Our target was the pentacotripeptide-repeat region of a PRORP domain-containing protein from wheat, Triticum aestivum. The site lay across its helices, where hydrophobic side chains sit beside polar and acidic ones, and the binder was a nanobody of 113 residues.

The target sequence: MKAALDVLQLMKKNGVNPNVQIFNVVIHGFCCDSKVHQAMAFLTQMVGAGLSPNTVTFNPLISGHCSMGEIKIAIQLLGLMEDYGVLPDRQTYAIFIDAHCEAD

The starting nanobody: QVQLVESGGGLVQPGRSLRLSCAASGYLIVLFRKAWYRQAPGKQRELVASITLGGITNYADSVKGRFTISRDNGKNTVYLQMNSLKPEDTAVYYCNVGRKSYWGQGTQVTVSS

Backbone model:
Amino acid sequence: MKAALDVLQLMKKNGVNPNVQIFNVVIHGFCCDSKVHQAMAFLTQMVGAGLSPNTVTFNPLISGHCSMGEIKIAIQLLGLMEDYGVLPDRQTYAIFIDAHCEAD
Amino acid sequence: QVQLVESGGGLVQPGRSLRLSCAASGYLIVLFRKAWYRQAPGKQRELVASITLGGITNYADSVKGRFTISRDNGKNTVYLQMNSLKPEDTAVYYCNVGRKSYWGQGTQVTVSS
């Protein structure tokens, strides 16, 4: 994760705006490191920069919150997907079925 | 828990101004699109204005140039500045967060001589 953050900071320093794909890599990386709350900050930065999240953005975040037992937050993220016009895909629903989120 | 608290409604004369406020609370609320809707007696609820986290605004044609939506993300608050009010602006104004998700109780705006 440190190397990805260094690249992101270098892009900003040089006036190169990150795209959706760069944010998705950073978000996924933080989720893999069990740092989903830090990954959420990058979602906020992404949207604040006028970029449109997609299912590749949301699915790791939902999975990360489910893995931490934060099922209500994962459900709020599903609502947020709809707010941005992003349709849940098969993987989105599988996350809820396969994780502790299905206990609801 | 999401809570929406609206304020700023009232009775005003035509041509005057009002500023509506909606204070929102809850986790992730800053990420959601925020909007003002209104419903006049006997009419369907209609979108008045919306604003995204990125600051992209949209307005109903009937209010363009007179109304301004804004947000203070530090306070999770959305505002509607309503200038040059007309009798046809009379309605209950609702704060909305998300497209389907969260609604305020409404605040009455009455524009009358």
């Amino acid at each position: 994760m440190k190397a990805a953050l260094d690249v992101l900071q270098l892009m900003k320093k040089n006036g190169v705006n990150p795209n959706v794909q760069i944010f998705n890599v950073v978000i996924h990386g933080f989720c893999c490191d069990s740092k989903v709350h830090q990954a959420m900050a990058f979602l906020t930065q992404m949207v604040g920069a006028g970029l449109s999240p997609n299912t590749v953005t949301f699915n790791p975040l939902i999975s990360g919150h489910c893995s931490m037992g934060e099922i209500k937050i994962a459900i709020q993220l599903l609502g947020l997907m709809e707010d941005y016009g992003v349709l849940p895909d098969r993987q989105t629903y599988a996350i809820f079925i396969d994780a502790h989120c299905e206990a609801d | 828990q999401v809570q929406l608290v609206e304020s700023g409604g009232g009775l005003v004369q035509p041509g005057r101004s009002l500023r509506l406020s909606c204070a929102a609370s809850g986790y992730l609320i800053v990420l959601f699109r925020k909007a003002w809707y209104r419903q006049a007696p006997g009419k369907q609820r209609e979108l008045v204005a919306s604003i995204t986290l990125g600051g992209i605004t949209n307005y109903a044609d009937s209010v363009k140039g007179r109304f301004t939506i804004s947000r203070d993300n530090g306070k999770n608050t959305v505002y509607l500045q309503m200038n040059s009010l007309k009798p046809e602006d009379t309605a209950v104004y609702y704060c909305n967060v998300g497209r389907k998700s969260y609604w305020g109780q409404g605040t009455q705006v009455t524009v009358s001589s």

All the structures and binding outcomes here were predicted by computation, not measured. Numbering runs sequentially along each chain and follows no antibody scheme.

At the start, the nanobody's CDR1 supplied most of the interface, with Y27, L28, L31 and F32 spread over a patch that included target M40, L43, I73 and L80. From CDR2, L53 reached target V47 and G48, while R33 in CDR1 and R99 in CDR3 hydrogen-bonded to target D83. Each variant was made from the best design so far, which we will call the working design.

## L53N and R99H

The first variant combined L53N in CDR2 with R99H in CDR3, and it was predicted to bind more weakly. L53 had rested on target V47 and G48, and R99 had engaged target D83, but the variant could not be placed reliably. A polar asparagine may suit that nonpolar spot poorly, or histidine may lack arginine's reach. We stayed with the starting design.

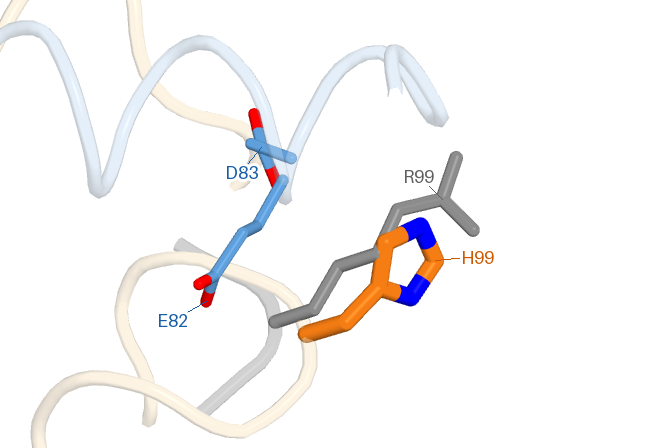
R99H beside target E82 and D83, with the old side chain in gray, the new one in orange and target residues in blue. In every panel, a dashed line is a polar contact in that particular model; a bond that most other predictions lack is treated as absent in the text.

## L28F and F32W

With L28F and F32W, both in CDR1, predicted affinity was much higher. L28 had touched target M40, Q76 and L77, whereas F28 lay against M40 and A41. W32 covered target G79, L80 and D83, as F32 had. Elsewhere, binder Y27 gained contact with target M40 and a hydrogen bond to H65, and binder R99 traded one hydrogen bond to target D83 for one to the E82 backbone. The larger rings may have settled the whole loop into a better fit. This became the working design.

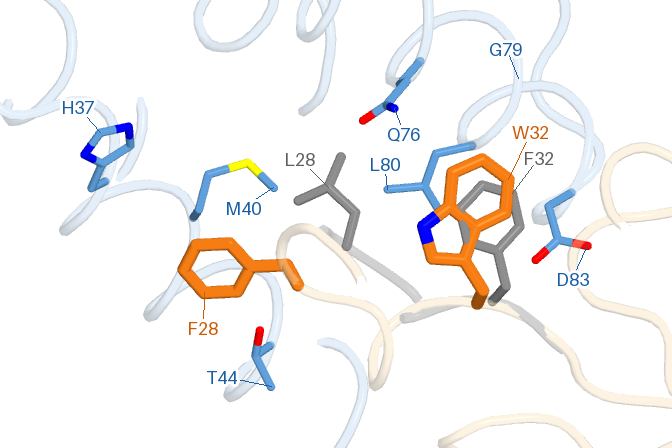
L28F and F32W among target M40, Q76, G79, L80 and D83.

## G54V and I56T

Moving to CDR2, G54V with I56T gave a better predicted binder. G54 had only grazed target V47, while V54 sat against target G48. Position 56 had no lasting contact before or after. The valine's added nonpolar surface is the likelier explanation, although neither substitution was tried alone. Both were carried forward.

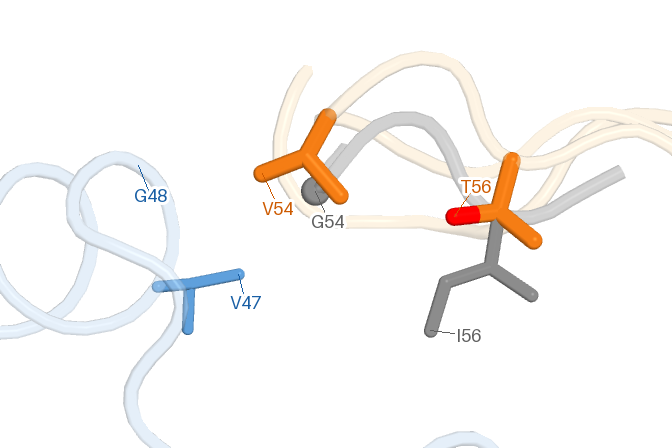
G54V and I56T, shown with target V47 and G48.

## Y27F and V30H

The CDR1 pair Y27F and V30H was predicted to be strongly deleterious. In the working design, Y27 lay among target H37, M40, H65 and I73 and hydrogen-bonded to both histidines, while V30 scarcely reached target T44. The variant had no dependable pose and was dropped. Phenylalanine lacks tyrosine's hydroxyl, which suggests a cause, but the new histidine could also have interfered.

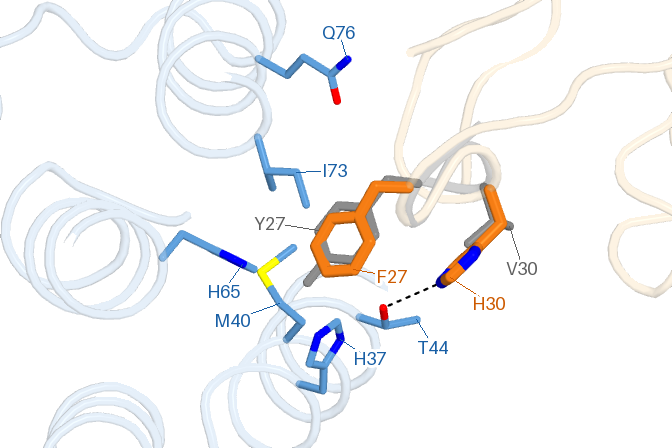
Y27F and V30H with target H37, M40, T44, H65 and I73.

## Y102F

In CDR3, Y102F was predicted to be neutral. Y102 had just brushed target Q76; F102 made fuller contact with it, and binder W32 now reached it too. Those contacts brought no evident advantage, and the hydroxyl seemed dispensable here. The working design kept Y102.

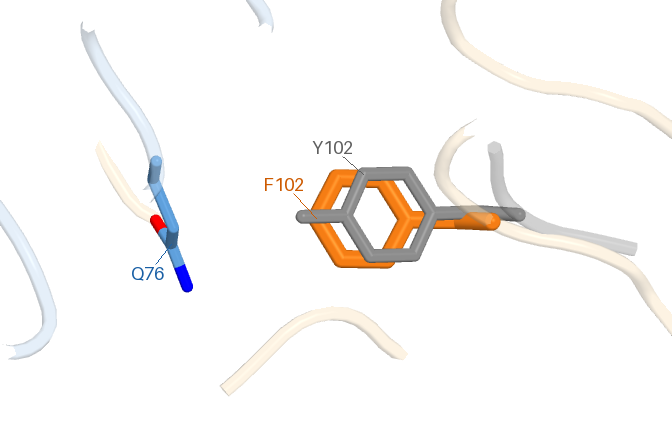
Y102F next to target Q76.

## Y27G

Back in CDR1, Y27G alone made predicted affinity much lower. Glycine removed both the ring that had lain against target H37, M40, H65 and I73 and the hydroxyl available to the histidines, and no convincing complex emerged. This time the effect belonged to position 27, probably through lost contacts and perhaps a floppier loop. Y27 stayed.

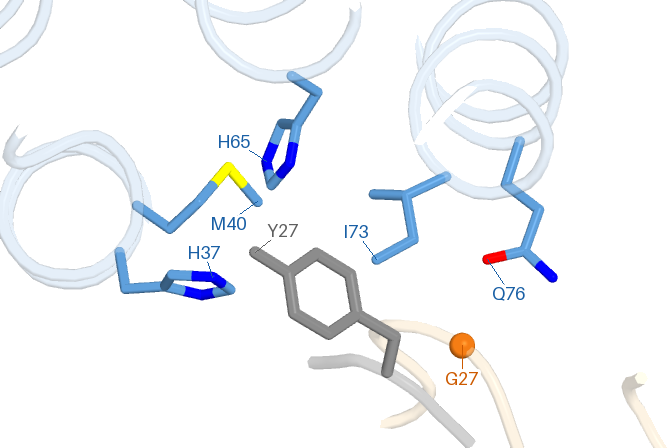
Y27G with target H37, M40, H65, I73 and Q76.

## L53M

The variant carrying L53M in CDR2 was predicted to bind more tightly. L53 had been touching target V47, whereas M53 spanned T44 and V47, and its binder neighbour V54 also picked up V47. Methionine is longer and more flexible than leucine, so it plausibly followed the helix surface further while keeping the contact hydrophobic. L53M joined the working design.

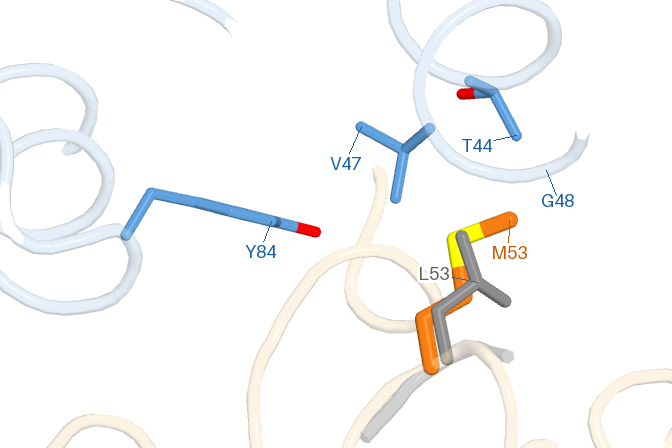
L53M near target T44, V47, G48 and Y84.

## G98Q and R99S

For G98Q with R99S, both in CDR3, the predicted effect was negative. G98 had hardly met target D83, and Q98 now leaned on target G79. But R99 had lain against target D83 and hydrogen-bonded to the E82 and D83 backbone, while S99 held no steady contact. Binder R33 gained a salt bridge to target D83, and binder W32 reached target Q76, apparently without making up for the lost arginine. Neither substitution was kept.

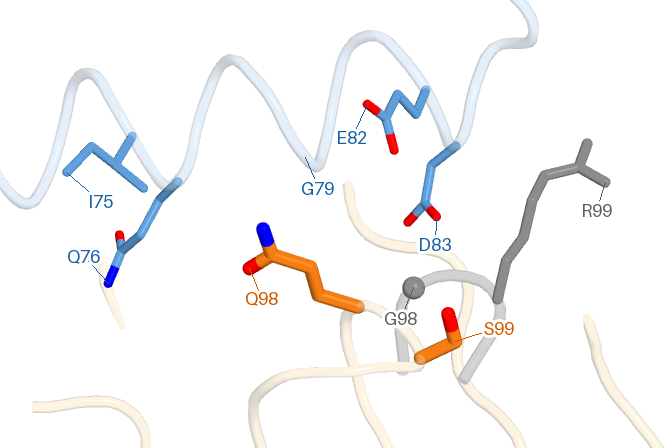
G98Q and R99S with target Q76, G79, E82 and D83.

## F28L

F28L restored the original CDR1 leucine and produced a far poorer predicted binder. Both side chains touched target M40, so the local contacts explained little. Next door, however, binder Y27 lost its hydrogen bond to target H65. This reversal showed that F28 mattered in its own right, possibly by holding the tyrosine in position, and F28 was retained.

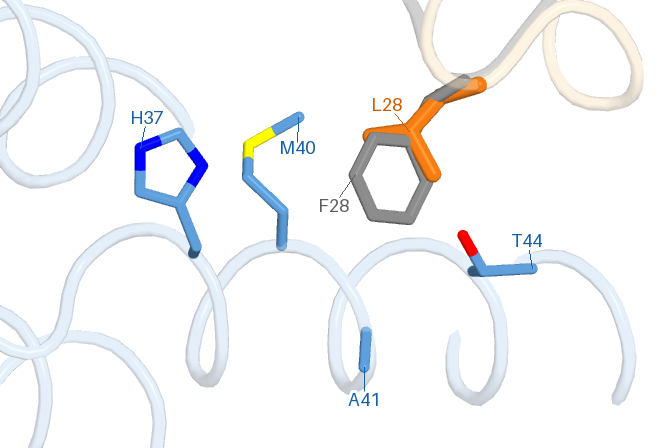
F28L beside target H37, M40, A41 and T44.

## Y27I and L31W

When CDR1 received Y27I and L31W, the nanobody was predicted to bind much more weakly. Y27 had hydrogen-bonded to target H65. L31 had nestled among target L43, T44, V47 and L80, with its backbone bonded to target Y84. The variant's placement was too uncertain to give new contacts, but isoleucine has neither ring nor hydroxyl, and tryptophan may have been too bulky for the leucine's niche. The pair was set aside.

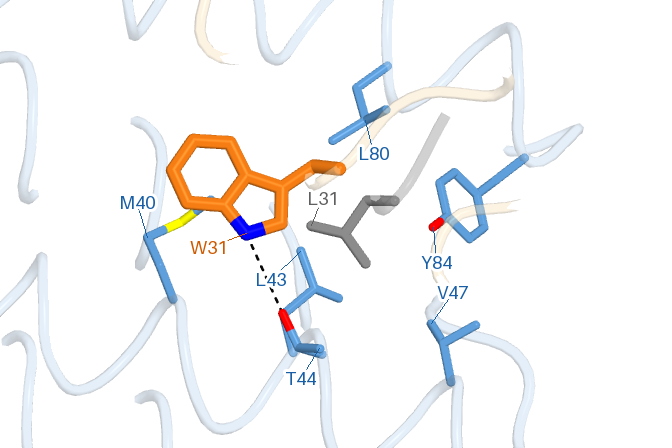
L31W among target L43, T44, V47, L80 and Y84.

## L31I

On its own, L31I in CDR1 had a large negative predicted effect. I31 kept the contacts with target L43, V47 and L80 and the backbone hydrogen bond to Y84, but packed against Y84 in place of T44. Binder W32 also gained target Q76. Such modest shifts do not readily explain the result; perhaps branching closer to the backbone fitted this niche poorly. The working design kept its leucine.

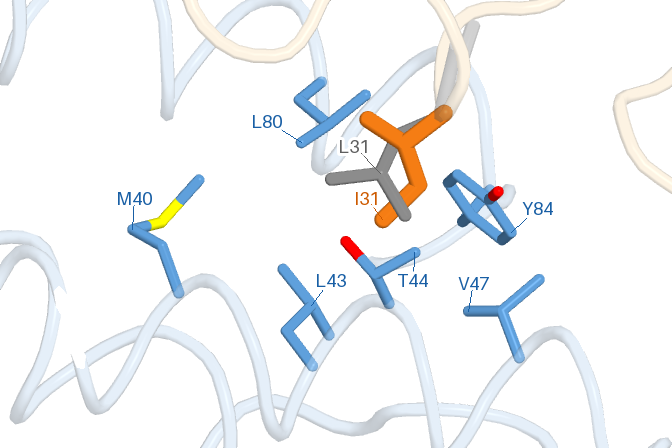
L31I surrounded by target L43, T44, V47, L80 and Y84.

## Y27W and W32F

Two aromatic exchanges in CDR1, Y27W and W32F, left predicted affinity far lower. Y27 had bonded to target H65, and W32 had covered target G79, L80 and D83, but neither replacement could be located with confidence. Tryptophan at 27 may not reproduce tyrosine's hydrogen-bond geometry, and phenylalanine at 32 offers less surface. Either could have contributed, and neither was adopted.

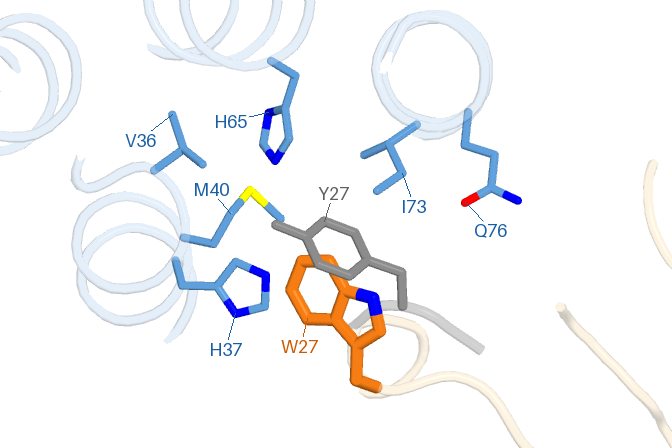
Y27W, with the variant laid onto the earlier design's pose, near target V36, H37, M40, H65 and I73.

## L31N and M53H

L31N in CDR1 together with M53H in CDR2 was predicted to be highly deleterious. L31 and M53 had both touched target T44 and V47, with L31 extending to L43 and L80. No trustworthy pose was found for the variant. Putting more polar side chains against this largely hydrophobic surface probably cost them their water without offering good partners. The working design was unchanged.

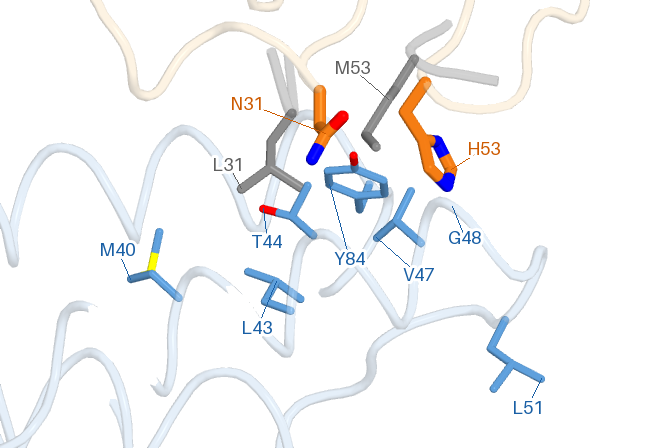
L31N and M53H, superimposed on the earlier design's pose, with target L43, T44, V47, G48 and Y84.

## W32F and M53F

Combining W32F in CDR1 with M53F in CDR2 made a much poorer predicted binder. F32 held on to target L80 and D83 but lost G79, while F53 added target G48 to T44 and V47. Meanwhile, binder L31 and V54 both lost target V47, and binder R99 lost its hydrogen bond to the target E82 backbone. A rigid ring at 53 may have displaced its neighbours, or the smaller ring at 32 may have loosened the fit. W32 and M53 remained.

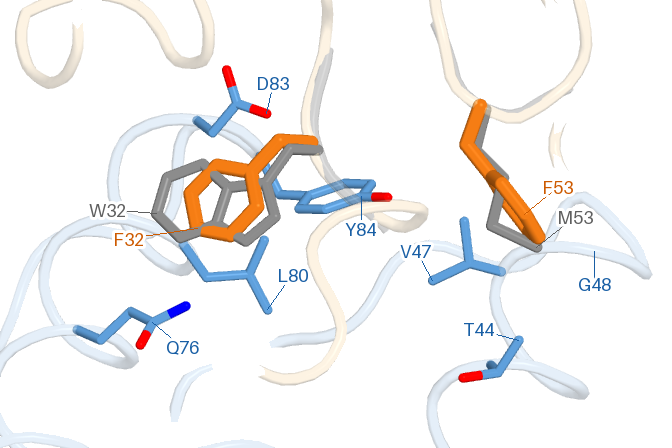
W32F and M53F with target T44, V47, G48, L80 and D83.

## Y27E and R33P

The CDR1 variant with Y27E and R33P was predicted to bind far more weakly. Y27 had packed against target residues including M40 and I73, and the R33 backbone had hydrogen-bonded to target D83. Without a reliable new pose, we can only infer the cause: glutamate brings charge to a partly nonpolar patch, while proline removes the backbone NH and constrains the loop. Both were discarded.

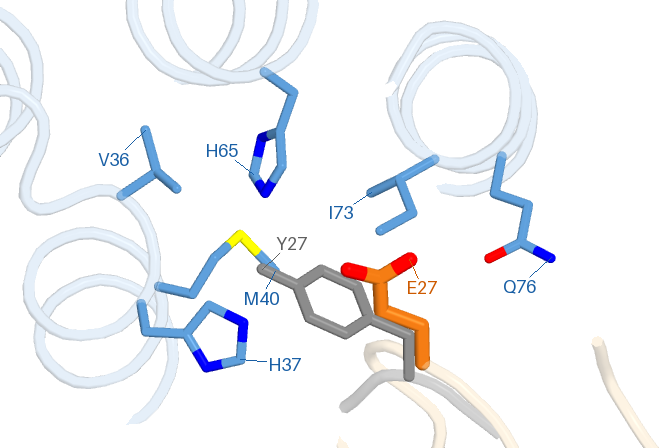
Y27E, overlaid on the earlier design's pose, beside target H37, M40, H65 and I73.

## L31I and G98S

With L31I in CDR1 and G98S in CDR3, the predicted effect was strongly negative. I31 again exchanged packing on target T44 for Y84. S98 only skimmed target G79 and D83, much as G98 had skimmed D83. Binder W32 gained target Q76 but lost D83, and binder R99 lost its packing and hydrogen bond there too. Since L31I had fared badly alone, it may have been sufficient cause. The variant was not kept.

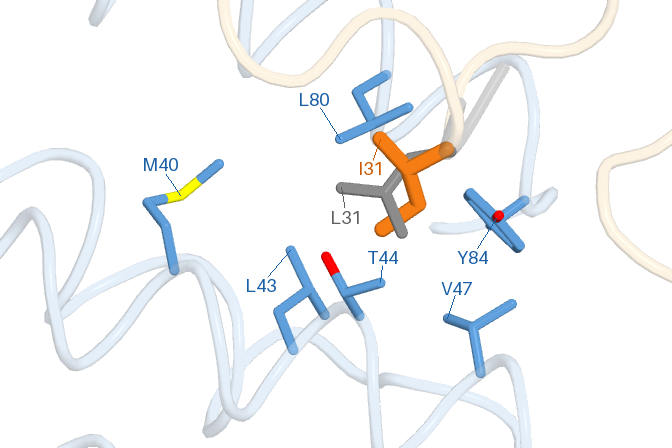
L31I with target M40, L43, T44, V47, L80 and Y84.

## The resulting design

The best design overall carried L28F, F32W, L53M, G54V and I56T. It was predicted to bind much more tightly than the starting nanobody, although confidence in its modelled interface was moderate.

Its sequence: QVQLVESGGGLVQPGRSLRLSCAASGYFIVLWRKAWYRQAPGKQRELVASITMVGTTNYADSVKGRFTISRDNGKNTVYLQMNSLKPEDTAVYYCNVGRKSYWGQGTQVTVSS

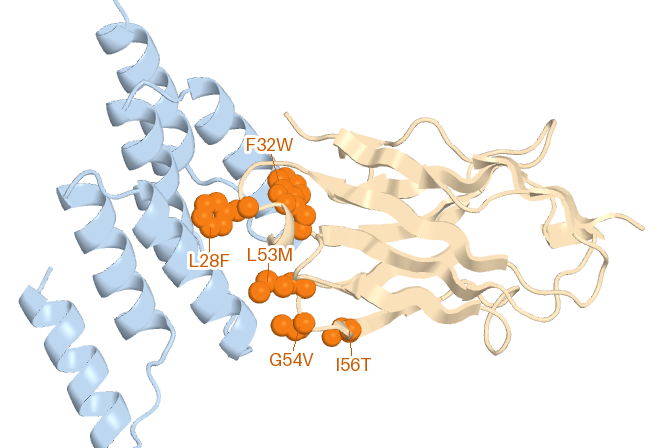
The whole final complex, with the target in pale blue, the binder in pale orange and side chains that differ from the start as orange spheres.

So what did this target want from a binder? Above all, the predictions favored a closely fitted, largely aromatic CDR1. That meant tyrosine at 27, packing on target M40 and I73 and hydrogen-bonding to H65, with phenylalanine beside it at 28. It meant leucine at 31, among target L43, T44, V47 and L80, and probably tryptophan at 32 over target G79, L80 and D83, though that position was never changed alone.

Around that core, they favored a flexible hydrophobic methionine at 53, against target T44 and V47. Less certainly, because the evidence came from paired substitutions, they favored valine at 54, arginine at 99 to reach the backbone of target E82 and D83, and a backbone at 33 free to hydrogen-bond to target D83.

The predictions argued against removing the side chain at 27, shrinking 28 to leucine, or changing 31 even to isoleucine. Variants that included other replacements for Y27, a bulky residue at 31, or polar residues at 31 or 53 also fared poorly. On this surface, they favored hydrophobic side chains of a particular shape, with hydrogen bonds preserved at target H65 and around D83.